Q: The target is an alpha/beta-hydrolase family hydrolase from Bosea.

Target sequence: MKLRRISKRTVKPDRWAAFDSLSQPVRQALAHAAHPLDPLKLISAGSVDDALRRIARLDAAARRRVDRSE

Starting minibinder: GEARRRELIRQLAALFRRMRVLDLRYYARIARQGKSSPRGDELDRRGFQGKQQLEKLAKTPSATLAEFEELLAASRETFREFAAFLAQ

The two are predicted to dock like this:
């Protein structure tokens, strides 16, 4: 029987820990992104390539939000 | 030159280790109170963004001493404000 996970709704997500858990290539790509991206959205990626594609998608989505508010 | 760059990186790394302690205290406060605050969230964000900037600059050979010095000054300000916020 798997241990049931405790809900994290009352605990603020730890972006520092999430960022530190990423591989060096993913951390570098995230640090060089054009927009501030949330590392929590990358910890589920199955590979570096998947993480890099996700960074590109998140960066494009962030650009579209900025363009709409101009 | 090189010696000053290494010194700045060392000071920034030490500062972010200290700031992480403040950040964990904030997370513990949120867990106990069941809510975050706009001020605490802003300081957490600024600290995290500064950490990402150090990661970037440390691996960028063309990064200037001025860029490191600006990051250090901004991060010291964030640390001071975060410490004051947590003292309340």

A: The structures and binding effects described here are all computed, and only experiments could confirm them.

Q: What does Y27N, in the binder's first helix, do in the opening round?

A: It is predicted to improve binding and becomes the baseline. Binder Tyr27 lies against target Lys12, Pro13 and Asp14, hydrogen-bonding to the Pro13 backbone. The smaller Asn27 touches only Lys12 and hydrogen-bonds to it. That lysine switches its salt bridge from binder Asp41 to Asp23 and meets binder Tyr26, while binder Glu55 gains a hydrogen bond to target Gln28. A better arrangement around Lys12 may explain the gain.

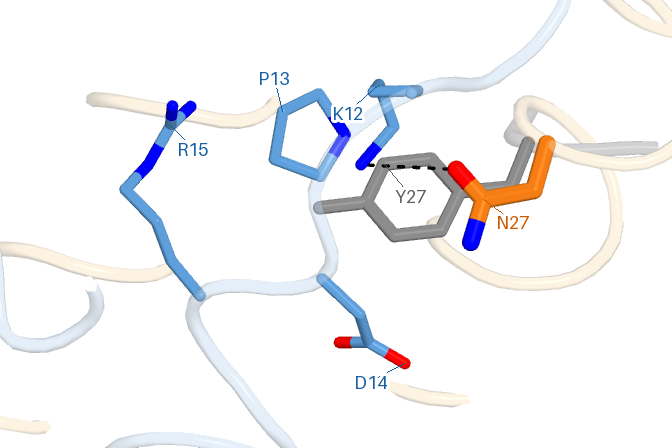
Y27N beside target Lys12, Pro13, Asp14 and Arg15, with the old side chain gray, the new one orange and target residues blue. Throughout, dashed lines are the polar contacts of just the one model drawn; some don't hold up in repeat predictions, and the text doesn't count them.

Q: And E55Y, in the second helix?

A: The modelled interaction gets weaker. Binder Glu55 forms a salt bridge with target Arg27, hydrogen-bonds to Gln28 and rests against Phe19 and Ala31. Tyrosine lacks the charge to pair with arginine, which may matter, but the variant cannot be placed reliably on the target.

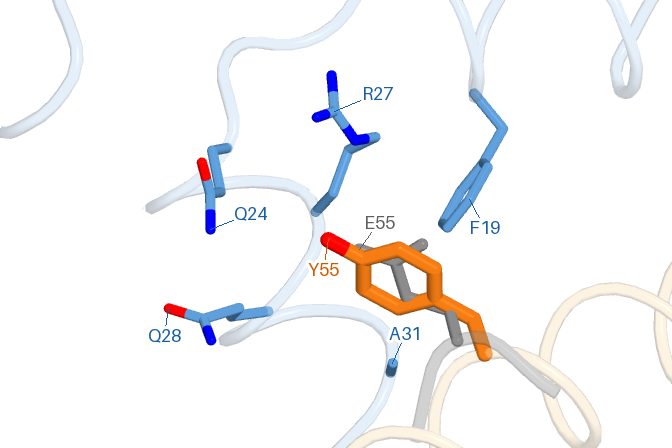
E55Y with target Phe19, Arg27, Gln28 and Ala31.

Q: What about E55D at the same position?

A: This is also predicted to impair binding, so Glu55 stays. The new contacts are uncertain, but aspartate keeps the charge on a shorter side chain, suggesting that reach toward target Arg27 and Gln28 matters too.

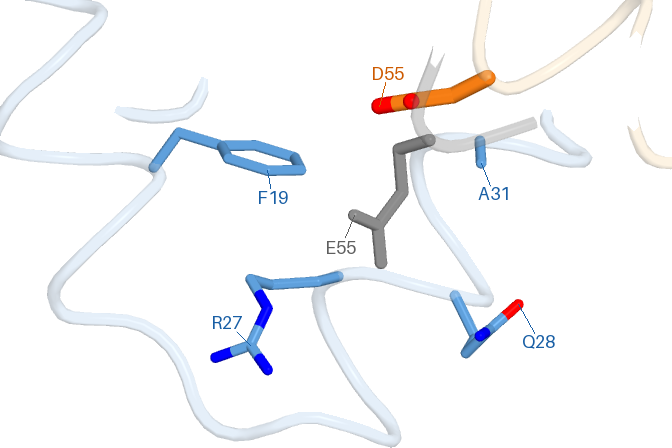
E55D with target Phe19, Arg27, Gln28 and Ala31.

Q: How does M19I in the first helix fare?

A: Predicted binding weakens. Both methionine and isoleucine sit against target Trp16, although binder Glu55 loses a hydrogen bond to target Gln28 elsewhere. Flexible methionine may fit the ring better than branched isoleucine, but the local contacts do not settle it.

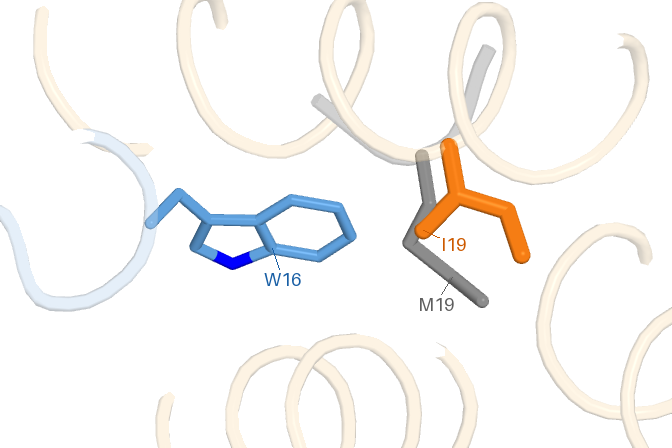
M19I beside target Trp16.

Q: What happens with D41W in the second helix?

A: The modelled interaction gets much weaker. In the baseline, binder Asp41 only grazes target Lys12, so lost contact hardly explains the size of the effect. A bulky indole may be hard to accommodate here, though there is no dependable bound structure to show it.

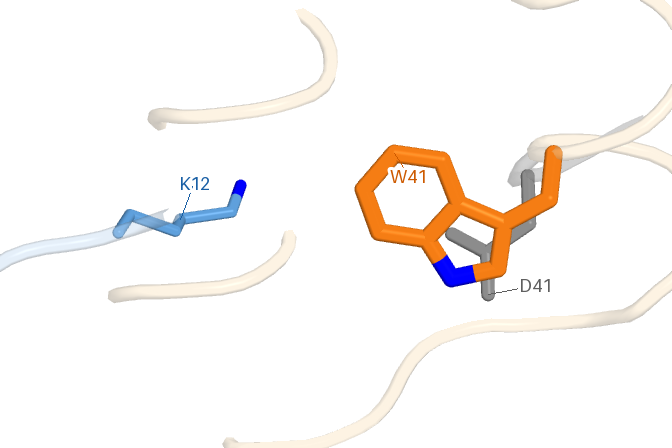
D41W beside target Lys12.

Q: And F48H, further along that helix?

A: It is predicted to impair binding severely. Binder Phe48 nestles among target Arg15, Trp16, Phe19 and Pro39. Histidine is smaller and more polar, probably a poor match for this largely nonpolar patch. How the variant would sit is unresolved.

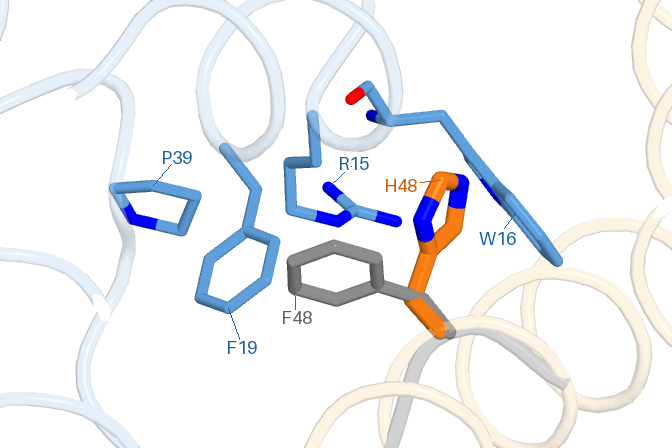
F48H laid onto the baseline's pose, with target Arg15, Trp16, Phe19 and Pro39.

Q: Back in the first helix, what does D23H do?

A: The computed interaction weakens. Binder Asp23 touches target Trp16 and pairs with Lys12, although it also lies near the negative Asp14. Histidine would ease that repulsion but give up the salt bridge, perhaps a losing trade. Its own contacts cannot be assigned with confidence.

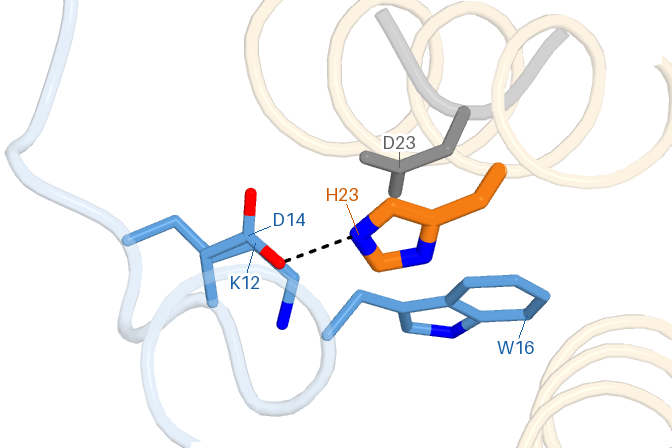
D23H with target Lys12, Asp14 and Trp16.

Q: What if position 27 changes again, with N27F?

A: Modelled binding gets far weaker, and Asn27 stays. Phenylalanine cannot reproduce its hydrogen bond to target Lys12, and no trustworthy placement emerges. Both tyrosine and asparagine hydrogen-bond to this stretch of the target, so a polar group seems useful here.

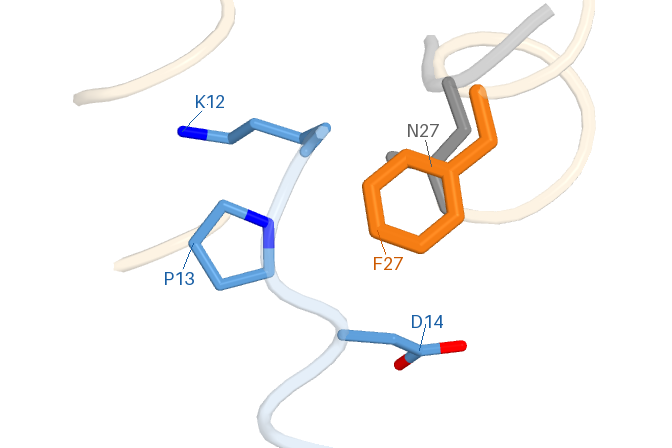
N27F with target Lys12, Pro13 and Asp14.

Q: How about the substitution R20P, also in the first helix?

A: It is predicted to impair binding. Binder Arg20 makes a salt bridge with target Asp14 and leans on Trp16. Proline lacks the backbone hydrogen-bond donor that a helix needs and may distort this one, though the bound arrangement is too uncertain to tell.

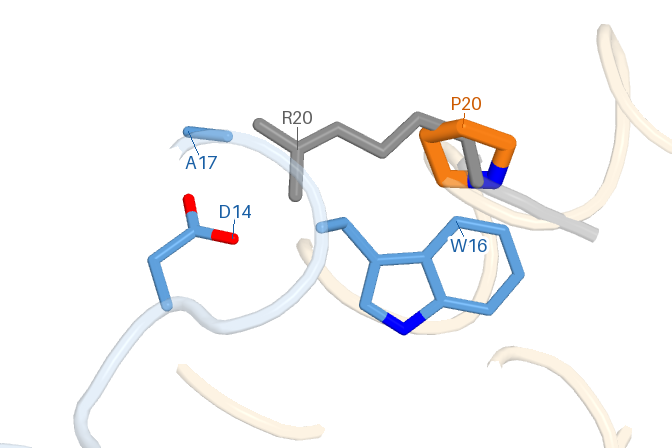
R20P laid onto the baseline's pose, with target Asp14, Trp16 and Ala17.

Q: And R20K?

A: The modelled interaction becomes much weaker. Lysine keeps the positive charge, yet the prediction gives no reliable picture of it taking over arginine's contacts with target Asp14 and Trp16. The large loss is unexplained, and shows that similar chemistry need not give a similar result.

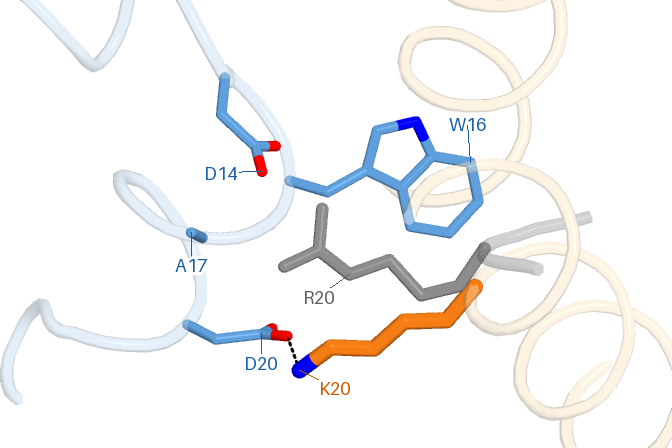
R20K with target Asp14, Trp16, Ala17 and Asp20.

Q: What does K59S do, near the end of the second helix?

A: It is predicted to improve binding greatly and joins Y27N in the baseline. Binder Lys59 rests against target Gln28. Ser59 keeps that contact and adds a hydrogen bond to target His32. Nearby, binder Glu55 trades its hydrogen bonds to target Gln28 for packing against Arg27 and Gln28. A short hydroxyl side chain may let the helices settle together more snugly.

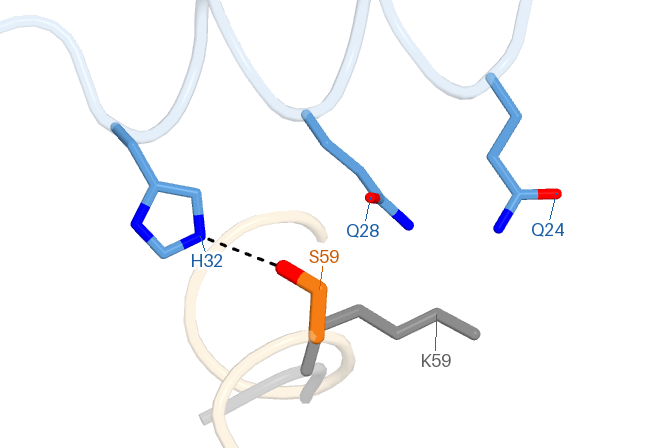
K59S with target Gln24, Gln28 and His32.

Q: How does Q52V, in the same helix, compare with that baseline?

A: The modelled interaction gets stronger, so Val52 is carried forward too. Binder Gln52 contacts target Phe19, whereas valine touches both Phe19 and Ala31. A compact nonpolar side chain plausibly suits these hydrophobic neighbors better than an amide does.

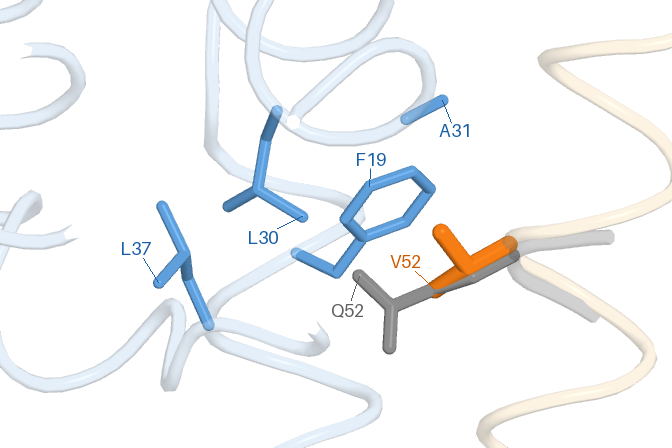
Q52V with target Phe19, Leu30, Ala31 and Leu37.

Q: What about D44V, earlier in that helix?

A: This substitution is predicted to impair binding. Binder Asp44 hydrogen-bonds to target Trp16, while valine only brushes Arg15 and Trp16. The binder also shifts: its Asp23 pairs with target Arg15 and leaves Asp14, and its Leu24 and Tyr26 meet Asp14 and Arg15, respectively. However, binder Ile30 loses target Lys12, and binder Val52 loses target Ala31. The hydrogen bond may help hold the original alignment.

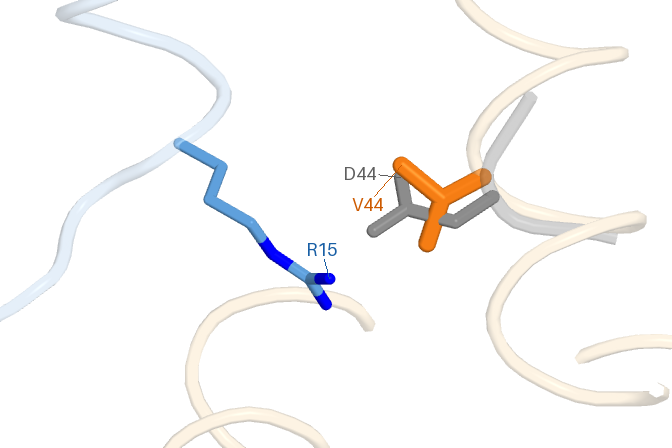
D44V beside target Arg15, with the old binder laid onto the new pose.

Q: And K51N, also in the second helix?

A: Computed binding gets weaker. Binder Lys51 lies across target Trp16 and Phe19 and forms a salt bridge with Asp20. Asparagine keeps only the Trp16 contact. Binder Phe16 now reaches that tryptophan too, but apparently cannot make up for the lost length and charge.

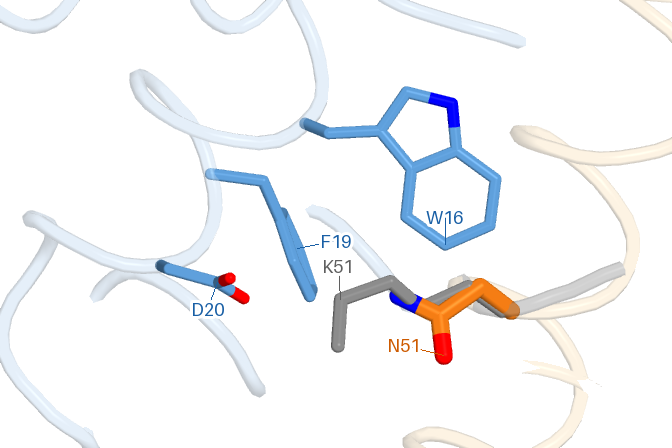
K51N with target Trp16, Phe19 and Asp20.

Q: Returning to binder position 20, what does R20I do?

A: Predicted binding is essentially unchanged, and the baseline keeps Arg20. Isoleucine still touches target Trp16 but has no salt bridge to Asp14, and binder Ile30 loses contact with target Lys12. The salt bridge therefore looks dispensable. Given the proline and lysine results, helix shape and fit against Trp16 may matter more than charge.

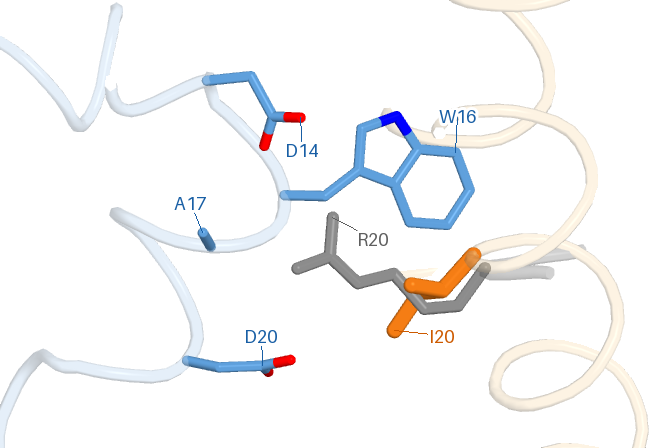
R20I with target Asp14, Trp16, Ala17 and Asp20.

Q: What comes of A31Y in the binder's first helix?

A: The modelled interaction stays about the same, so the substitution is not kept. Binder Ala31 has no consistent contact with the target, and tyrosine merely skims target Thr10, probably too lightly to matter.

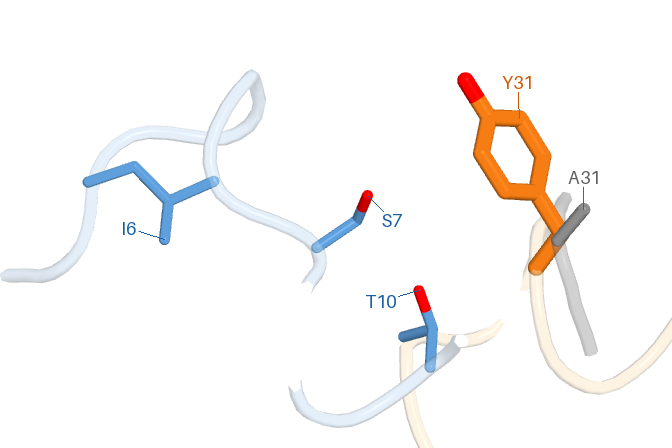
A31Y with target Ile6, Ser7 and Thr10.

Q: How does the round with V52W go?

A: It is predicted to impair binding sharply. Tryptophan keeps valine's contact with target Phe19, loses Ala31 and reaches Leu30, Pro36 and Leu37, as well as Pro39. Meanwhile, binder Lys51 comes off target Phe19, and binder Glu55 off target Gln28. The large ring seems to gain its reach at the expense of its neighbors' fit.

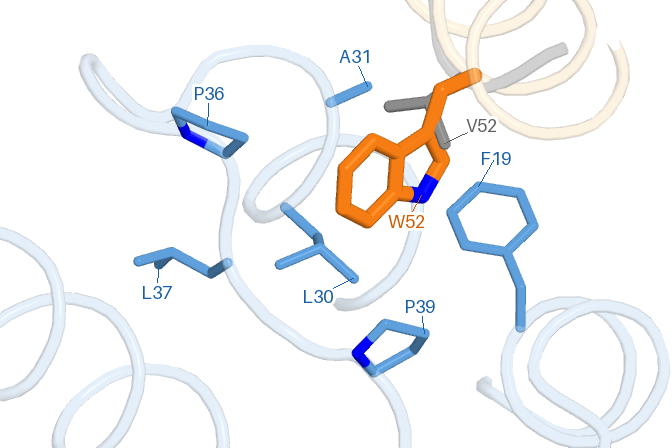
V52W with target Phe19, Leu30, Ala31, Pro36, Leu37 and Pro39.

Q: And K35Q, in the binder loop between the first two helices?

A: There is no appreciable change in predicted binding, and Lys35 remains. Neither side chain engages the target persistently, which probably explains the indifference.

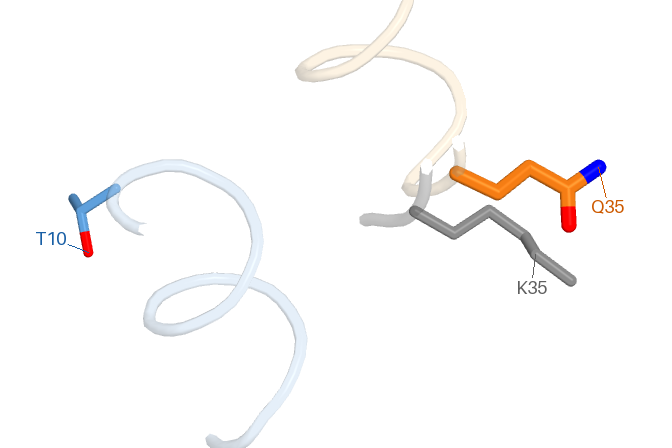
K35Q with target Thr10.

Q: What does G47F do in the second helix?

A: The modelled interaction gets weaker. Binder Gly47 hardly meets target Trp16. Phenylalanine presses against that ring, as binder Phe16 now does, but binder Met19 loses its contact with it and Asp44 loses its hydrogen bond. Glycine may leave room that the tryptophan needs to meet those partners.

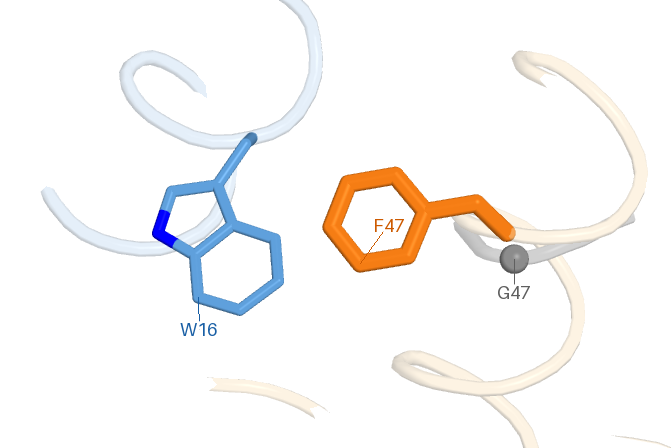
G47F beside target Trp16.

Q: Which design comes out best overall?

A: The one carrying Y27N, Q52V and K59S. It is predicted to bind much more strongly than the start, and its interface is modelled with confidence.

Its sequence: GEARRRELIRQLAALFRRMRVLDLRYNARIARQGKSSPRGDELDRRGFQGKVQLEKLASTPSATLAEFEELLAASRETFREFAAFLAQ

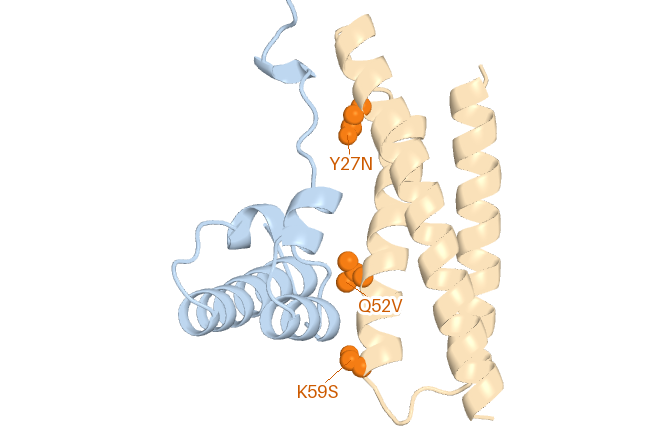
The whole final complex, with the target pale blue, the binder pale orange and side chains that differ from the start as orange spheres.

Q: So what does this target want from a binder?

A: The predictions favor a close fit around target Trp16 and Phe19. On the binder, that means aromatic Phe48 against both, flexible Met19 and hydrogen-bonding Asp44 at the tryptophan, little bulk at position 47, and compact, nonpolar Val52 at the phenylalanine. Position 20 accepts arginine or isoleucine.

Around that core, they favor long charged side chains, with binder Lys51 reaching target Asp20 and binder Glu55 reaching target Arg27, plus a small Ser59 to hydrogen-bond with target His32. Binder Asp23 and Asn27 are also preferred, although their earlier links to target Lys12 are not evident in the final model, where binder Tyr26 and Ile30 lie against it.

They disfavor large aromatics at binder positions 27, 41, 47, 52 and 55, histidine at 23 or 48, proline or lysine at 20, and shorter side chains at 51 or 55. Added contact seems useful only when the surrounding fit survives.